# Meeting the mixed surface of ribosomal protein bS6

The target is small ribosomal subunit protein bS6 from Chloroflexota, a component of the small ribosomal subunit. Its strands present a patch that is awkward to cover. The rings of W48, Y65 and Y67 sit near small or apolar residues such as I6, A44 and P71, but E8, E69 and R51 bring charge into the same area. K98, E99 and D100 add more at one edge, and E41 and Q42 lie on a helix at another. A binder has to meet rings, small surfaces and charges of both signs at once.

The binder here is an antibody Fv, with a heavy chain (VH) and a light chain (VL). All structures and outcomes below are computed, not measured. Residues are numbered by simply counting along each chain as shown.

Target, bS6: MSKNRIYELTVLIHPQLEEDARKQLVEQITKMVSVGEGADEQIAVTHWGSRSMAYEIKNSREAYYVYFEGPMDGSKIREVERQFTYNDDILRYLFVRKED

Starting design, VH and VL: VH: QVQLQQSDAELVKPGASVKISCKASGYTYSIKDIHWVKQKPEQGLEWIGYIVIAYGITKYNEKFKGKATLTADKSSSTAYMQLNSLTSEDSAVYFCKMGIRGYWGQGTTLTVSS VL: DIVMTQSQKFMSTSLGNRVSVTCKASQNVRRVLAWFQQKPGQSPKTLIYSTNYRASGVPDRFTGSGSGTDFTLTINNVQSEDLAEYFCQQQYSEPQTFGGGTKLEIK

In silico complex, binder last:
Amino acid sequence: MSKNRIYELTVLIHPQLEEDARKQLVEQITKMVSVGEGADEQIAVTHWGSRSMAYEIKNSREAYYVYFEGPMDGSKIREVERQFTYNDDILRYLFVRKED
Amino acid sequence: QVQLQQSDAELVKPGASVKISCKASGYTYSIKDIHWVKQKPEQGLEWIGYIVIAYGITKYNEKFKGKATLTADKSSSTAYMQLNSLTSEDSAVYFCKMGIRGYWGQGTTLTVSS
Amino acid sequence: DIVMTQSQKFMSTSLGNRVSVTCKASQNVRRVLAWFQQKPGQSPKTLIYSTNYRASGVPDRFTGSGSGTDFTLTINNVQSEDLAEYFCQQQYSEPQTFGGGTKLEIK
Repeated sequence: MSKNRIYELTVLIHPQLEEDARKQLVEQITKMVSVGEGADEQIAVTHWGSRSMAYEIKNSREAYYVYFEGPMDGSKIREVERQFTYNDDILRYLFVRKED
Repeated sequence: QVQLQQSDAELVKPGASVKISCKASGYTYSIKDIHWVKQKPEQGLEWIGYIVIAYGITKYNEKFKGKATLTADKSSSTAYMQLNSLTSEDSAVYFCKMGIRGYWGQGTTLTVSS
Repeated sequence: DIVMTQSQKFMSTSLGNRVSVTCKASQNVRRVLAWFQQKPGQSPKTLIYSTNYRASGVPDRFTGSGSGTDFTLTINNVQSEDLAEYFCQQQYSEPQTFGGGTKLEIK
């Protein structure tokens, strides 16, 4: 199904966000991009951890990197990107559609 | 398409070190974790750890800390695994793998023989 | 560490039959589970990822199912080229552990 292609999503989260709040944000992200109810459970989430950045973003030179890989709803991506842009806890993000 | 090309088979003596390479090609802008997997003859598969080539971020299975060291050269898109203080227990085929889809390298056979 | 158990180490079947390879996790791995096929002398090949998504080029006769701790790879209309060992892997929690494998023999 073309709308259920595999995507990669990298999200750089502000390091001041506490661990519990970060876990909730990560869960929220998987639900926002999932292809349907319960489908967030098919998305692999890898916590790469805190790392320095070459540039300061939103008053931070450090970010917590989280990597998502799995089936995502391509029709939702534009709205999800808009929500990320206005979220002060998200420093940067990148969606990549994977080729078959 | 993604392709992972590993270095040639190695025959080494106990106590030596070896460095196995895994060159990634055929992928675009994605940031990829390269996983390393050990397979002994007639045995299962063991996850060693991963490296994110672009950032040098590493994670290790506790069983392999001190045995394996993961590095990368992002200009050549190549991941490396060094295995130290080799014993006969390290004789195995070692694979690199990328992504949840499991794009696998061809494997590198390591033989540790006295 | 999450232990992945494939209780059947060997299975034997005939062409055209249906076989089910099972995989059980010691803890909930949601649906972040893959199946690999390894033919003698070759590297593993991904069959299924995210429980039920087929990798490119994998025939429709391979299907995956399950959730949480119990997962199944089903091979319908078994073909001679399906002679291989089959492994599951949970990709939910580190270390990402593999099942012990199931060798499928075709009579």

In the starting model, VH Y50, V52, Y55 and I57 gather around the target's W48. VH I100 and R101 reach E69, I6 and the charged residues near the chain end. The VL loops cover E41, Q42 and P71. Each mutant below is made from the working design, which is replaced only when a mutant is predicted to be better.

## CDR-H2, the light-chain framework and the tip of CDR-H3

The first mutant combines VH Y55Q in CDR-H2 with VL Y49I in the framework. VH Y55 rests against the target's W48 and Y65, and its backbone hydrogen-bonds to R51. VL Y49 lies against I6. The pair is predicted to be neutral, so the starting design stays in place. VH Q55 keeps the backbone bond but loses both ring contacts, while VL I49 still covers I6. The contacts don't show why losing the rings costs so little.

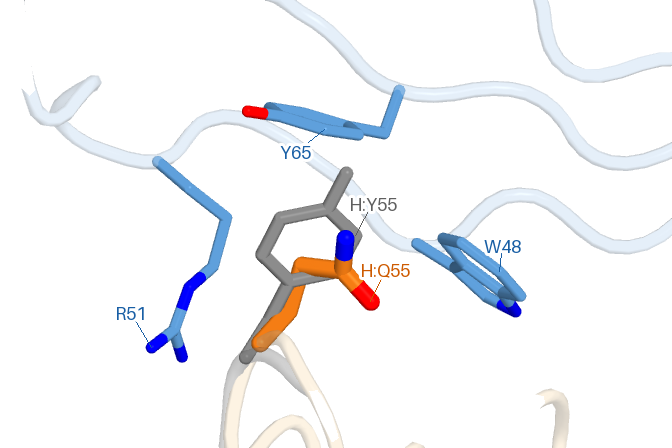
VH Y55Q, with the old side chain gray, the new one orange and the target's W48, R51 and Y65 blue. Each close-up shows one of several predicted models, with close polar atoms joined by dashes; some don't hold up in repeat predictions, and the text doesn't count them.

Next come VH R101F in CDR-H3 and VL Q91V in CDR-L3. VH R101 touches I6, forms a salt bridge with D100 and hydrogen-bonds to the backbone of E99. VL Q91 only grazes A44. This mutant is predicted to bind better and becomes the working design. VH F101 now lies against I6, A44, E69 and G70, and its backbone bonds to E69. VL V91 still only grazes A44. Perhaps arginine's charge is costly to hold at this spot, but the two changes came together and neither can take the credit.

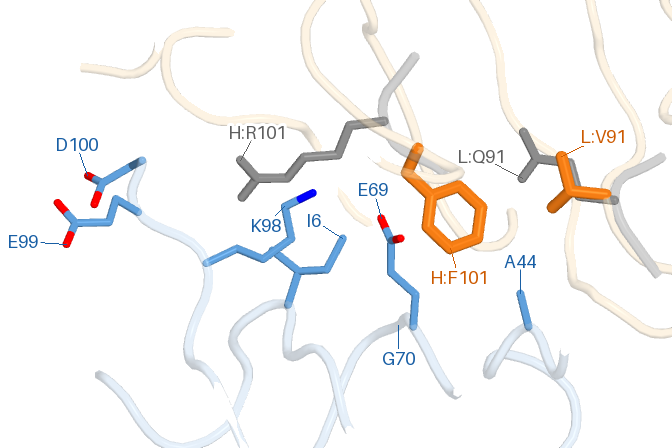
VH R101F and VL Q91V beside the target's I6, A44, E69, G70, K98, E99 and D100.

## CDR-H2 beside W48 and R51

The next mutant carries VH S30N in CDR-H1 and VH I57G in CDR-H2. S30 makes only a slight contact with the target's V96, whereas I57 lies against W48 and R51. Predicted affinity decreases sharply, and the working design is kept. N30 has no steady contact with the target, and G57 has little left beyond a brush with R51. Losing isoleucine's apolar surface beside W48 is a plausible cause, although S30N may contribute.

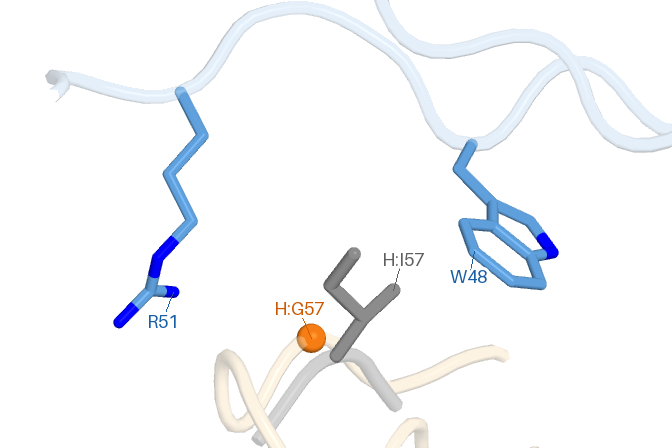
VH I57G beside the target's W48 and R51.

VH I57E tests the same CDR-H2 position alone, replacing the isoleucine that touches W48 and R51 with an acid. It is predicted to be strongly deleterious, so isoleucine stays. E57 does form a salt bridge with R51, but its contact with W48 is gone. Nearby, VH D33 also loses its contacts with Y67. The new charge pairing apparently doesn't make up for the lost apolar contact.

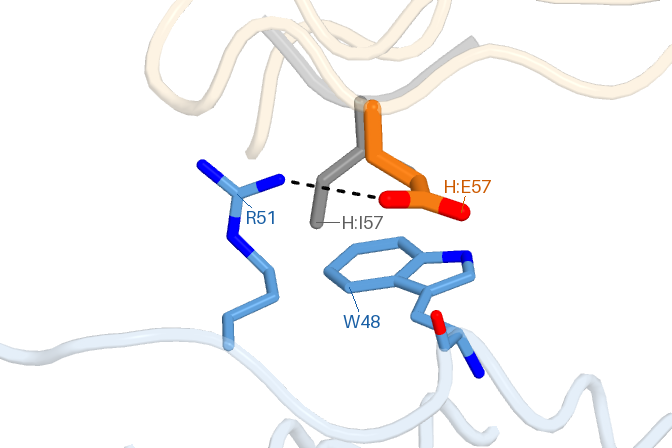
VH I57E beside the target's W48 and R51.

## CDR-H1 opposite Y67

VH D33L changes a CDR-H1 residue that touches Y67 and hydrogen-bonds to it, but also sits close to two target acids, E8 and E69. The mutant is superior by the score and becomes the working design. L33 gives up the hydrogen bond and keeps the contact with Y67, while VH S30 gains a hydrogen bond to E8. A likely reason is that a negative charge no longer faces two others.

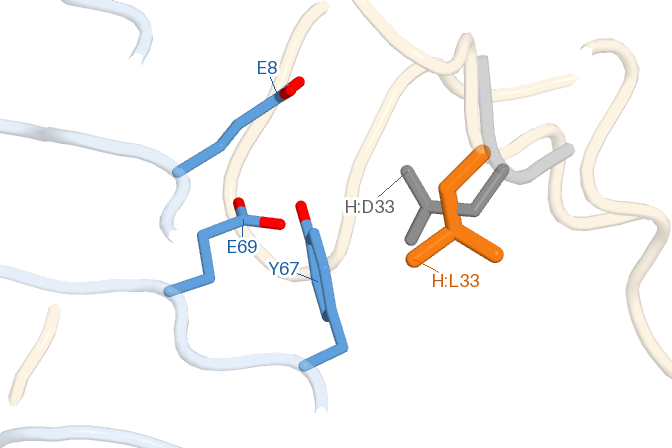
VH D33L beside the target's E8, Y67 and E69.

## CDR-H2 over W48 and Y65

VH Y55F removes only a hydroxyl from the tyrosine resting on W48 and Y65. The change is predicted to be neutral, and tyrosine is retained. F55 covers the same two target rings, which suggests that the hydroxyl adds little here.

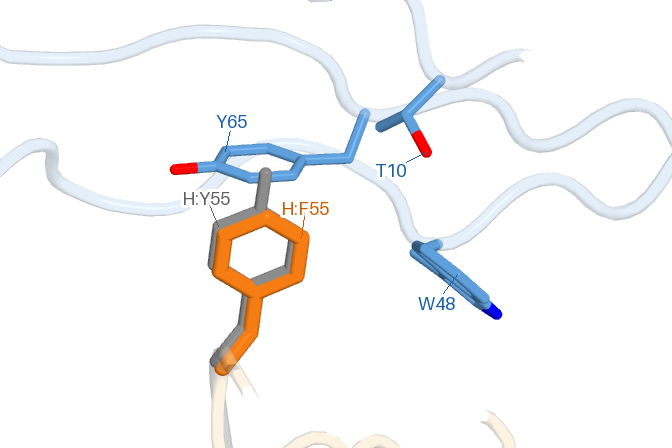
VH Y55F beside the target's T10, W48 and Y65.

VH Y55L comes with VL N52K in CDR-L2. VH Y55 still touches W48 and Y65, and VL N52 hydrogen-bonds to the target's Q42. Together they are predicted to diminish binding, and neither is carried forward. VH L55 holds on to both ring contacts and gains a backbone bond to R51. VL K52 loses its bond to Q42, though VL Y53 picks one up. VH Y27 also loses its contacts with K98 and E99. The two changes can't be told apart, so the cause stays open.

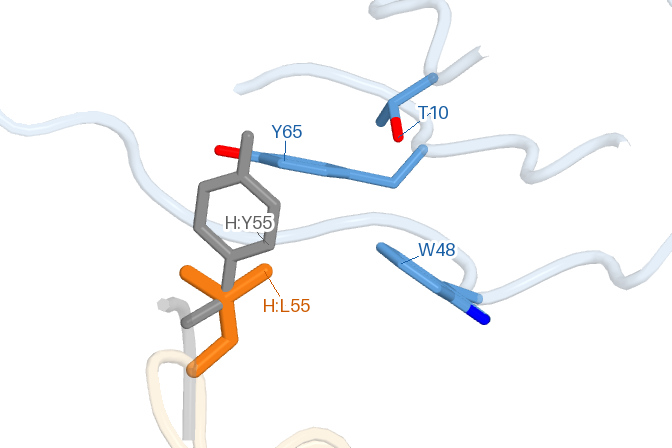
VH Y55L beside the target's T10, W48 and Y65.

## CDR-H3 and its neighbor in CDR-H1

VH F101G strips away the CDR-H3 side chain that lies against I6, A44, E69 and G70. Predicted affinity is essentially unchanged, and phenylalanine stays in the working design. G101 only grazes I6 and loses its backbone bond to E69, while VH I100 moves onto I6. The ring therefore seems dispensable, which fits the idea that shedding arginine mattered more than gaining phenylalanine.

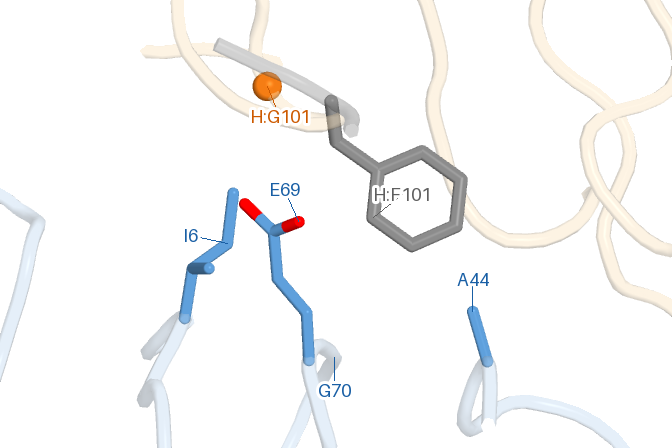
VH F101G beside the target's I6, A44, E69 and G70.

VH L33T is paired with VL V91Q. VH L33 rests on Y67, and VL V91 makes its slight contact with A44. The pair is predicted to bind worse and is set aside. VH T33 hardly reaches Y67, and VH I100 loses Y67 too, while VL Q91 touches A44 as lightly as valine did. The smaller, more polar threonine may cover the target's ring less well, but VL V91Q can't be excluded as a cause.

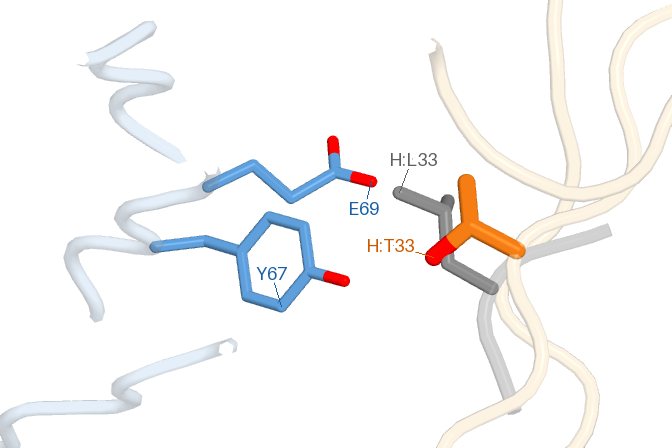
VH L33T beside the target's Y67 and E69.

VH G102D places an acid in CDR-H3 where glycine comes only slightly into contact with E69. The result is predicted to be neutral, and glycine remains. D102 sits lightly near K98 instead. Its neighbors change more: I100 loses A44 and Y67, and F101 loses its backbone bond to E69. The contacts don't explain why the score holds steady.

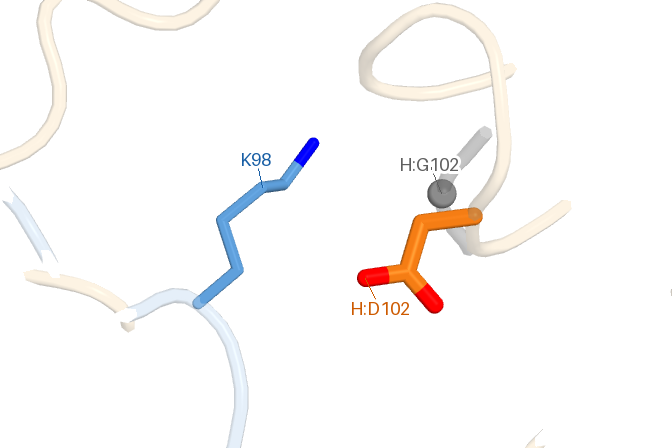
VH G102D beside the target's K98.

## The light-chain face over Q42, P71 and I6

VL S50F enlarges a small CDR-L2 residue. S50 touches Q42 and P71, and both its side chain and its backbone hydrogen-bond to Q42. The mutant is inferior by the score, so serine stays. F50 reaches I6, Q42, E69, G70 and P71 and keeps the backbone bond, but the whole binder shifts in the model. VH Y27 then loses K98 and E99, and VH L33 trades Y67 for W48. The ring is probably too large for this spot without disturbing contacts elsewhere.

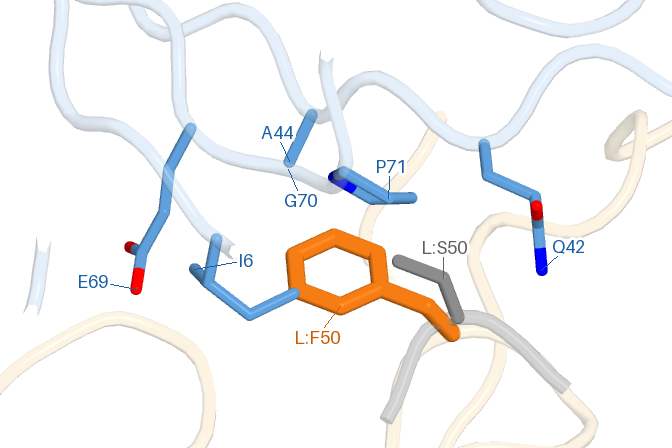
VL S50F beside the target's I6, Q42, A44, E69, G70 and P71.

VL R30T shortens a CDR-L1 residue that lies against E41. It is predicted to make no real difference, and arginine is kept. T30 stays against E41 and hydrogen-bonds to its backbone. That contact may compensate for the lost positive charge.

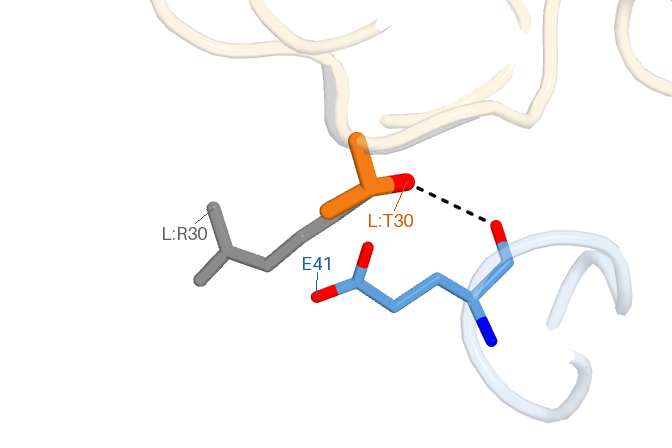
VL R30T beside the target's E41.

VL Y49F takes the hydroxyl from the framework tyrosine that covers I6 and P71. This change, too, is predicted to be neutral, and tyrosine is kept. F49 covers the same pair, as expected if the apolar surface does most of the work.

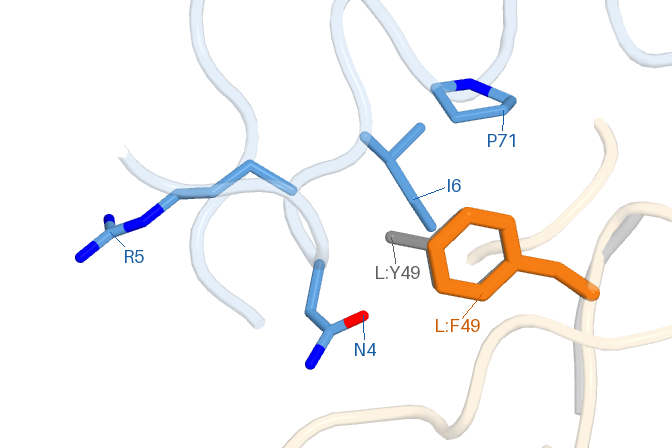
VL Y49F beside the target's N4, R5, I6 and P71.

VL V32R and VL V91M change two valines at once. V32, in CDR-L1, sits against Q42, I43 and A44, while V91 grazes A44. The double mutant is predicted to bind far worse, and both valines stay. R32 gains hydrogen bonds to the backbone of E41 and I43, yet loses its contact with Q42. M91 still only grazes A44. A large, charged side chain may suit this spot poorly, but the two changes are not separated.

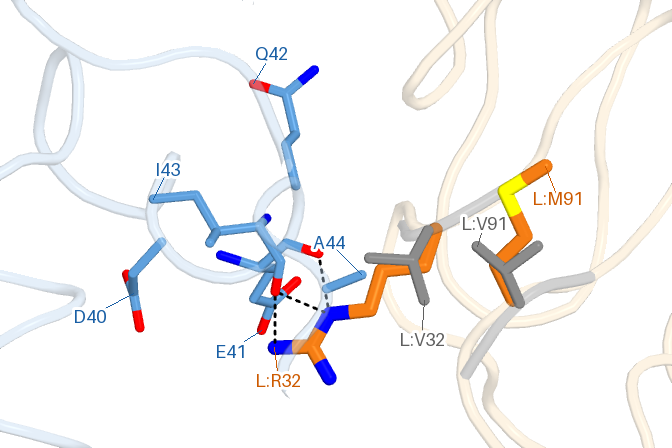
VL V32R and VL V91M beside the target's D40, E41, Q42, I43 and A44.

## The heavy-chain center and its edge

VH I100H alters the CDR-H3 residue that rests on A44, Y67 and E69, with its backbone bonded to E69. The change is predicted to boost binding and enters the working design. H100 preserves all of those contacts and adds a hydrogen bond to T46. That added polar contact is the likeliest reason for the gain.

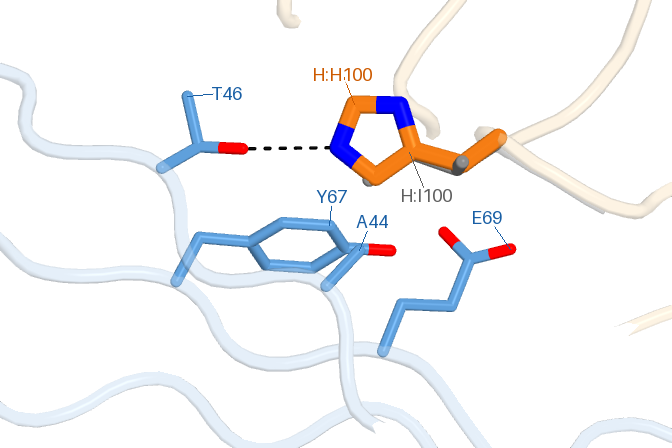
VH I100H beside the target's A44, T46, Y67 and E69.

VH Y27F removes the hydroxyl of a CDR-H1 tyrosine that touches K98 and E99 and hydrogen-bonds to the backbone of K98. The score barely moves, and tyrosine stays. F27 has no steady contact with the target, while VH Y29 now reaches V96. The contacts at this edge may contribute little.

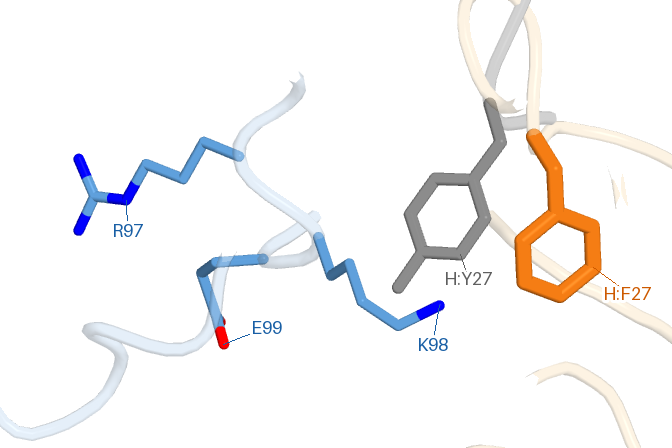
VH Y27F beside the target's R97, K98 and E99.

VH Y50R replaces a CDR-H2 tyrosine that both lies against W48 and hydrogen-bonds to it. Predicted affinity decreases, and tyrosine is retained. R50 only skims T46, H47 and W48. Arginine probably can't replace the aromatic contact with W48.

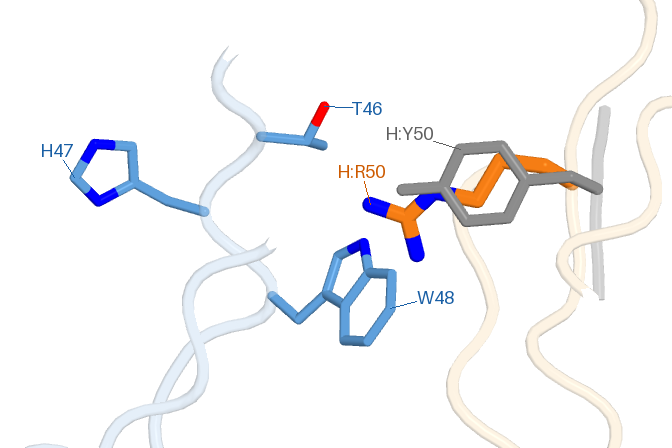
VH Y50R beside the target's T46, H47 and W48.

VH S30T and VH F101R are made together. S30 hydrogen-bonds to E8, while F101 touches I6, A44 and E69 and bonds to E69 through its backbone. The pair is predicted to be severely deleterious, and the working design stands. T30 loses the bond to E8. R101 reaches I6, K98 and D100 and bonds to the backbone of E99. Bringing a positive charge up to K98 may hurt, though S30T could share the blame.

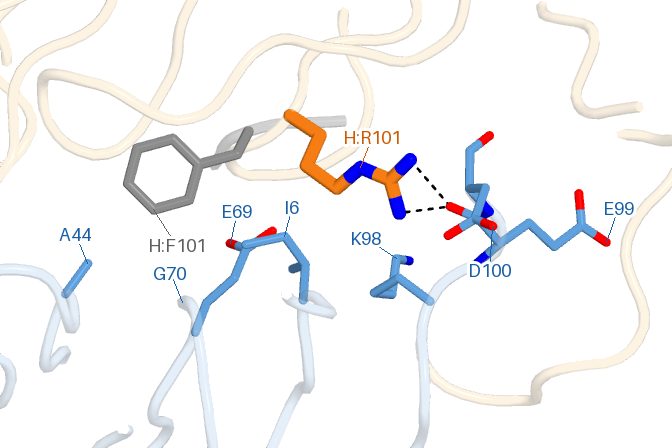
VH F101R beside the target's I6, A44, E69, G70, K98, E99 and D100.

## The best design

The best design overall is the one that gained VH I100H. It differs from the start by VH D33L, I100H and R101F, and by VL Q91V. It is predicted to bind far better than the starting design, though whether it binds at all is unknown.

Best design, VH and VL: VH: QVQLQQSDAELVKPGASVKISCKASGYTYSIKLIHWVKQKPEQGLEWIGYIVIAYGITKYNEKFKGKATLTADKSSSTAYMQLNSLTSEDSAVYFCKMGHFGYWGQGTTLTVSS VL: DIVMTQSQKFMSTSLGNRVSVTCKASQNVRRVLAWFQQKPGQSPKTLIYSTNYRASGVPDRFTGSGSGTDFTLTINNVQSEDLAEYFCQQVYSEPQTFGGGTKLEIK

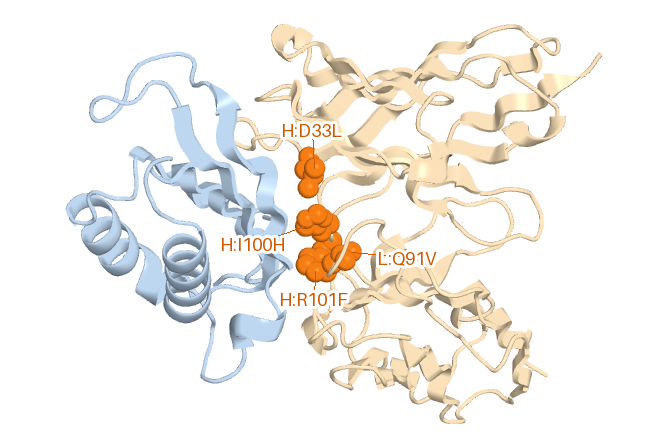
The whole final complex, with the target pale blue, the binder pale orange and the side chains that differ from the start shown as orange spheres.

## What this target wants from a binder

The predictions favor an aromatic and apolar grip on the target's W48. VH I57 is the clearest case, since glutamate fails there even with a salt bridge to R51. Tyrosine at VH 50 is favored over arginine. VH 55 is more forgiving: phenylalanine and glutamine both pass, the latter alongside another change, and leucine's effect is unresolved.

Opposite Y67, close to E8 and E69, the predictions favor an uncharged, apolar residue at VH 33 and disfavor aspartate. Threonine looks weaker, but was tried only with a second change. At VH 100, the best choice seen is histidine, which covers A44 and Y67 and also bonds to T46.

At VH 101, arginine is best avoided, although both comparisons involved a second change. Phenylalanine and glycine score alike, so a ring isn't required.

On the light-chain side, a small residue at VL 50 suits Q42 and P71 better than a bulky ring. VL 49 accepts tyrosine, phenylalanine and, in a paired test, isoleucine, all of which cover I6. VL 32 probably should stay small and apolar, though arginine was tested there only in company. VL 30 tolerates threonine as well as arginine.

The broader lesson is to judge a new contact by what it displaces. Here, a salt bridge or a larger contact area doesn't reliably bring a better prediction.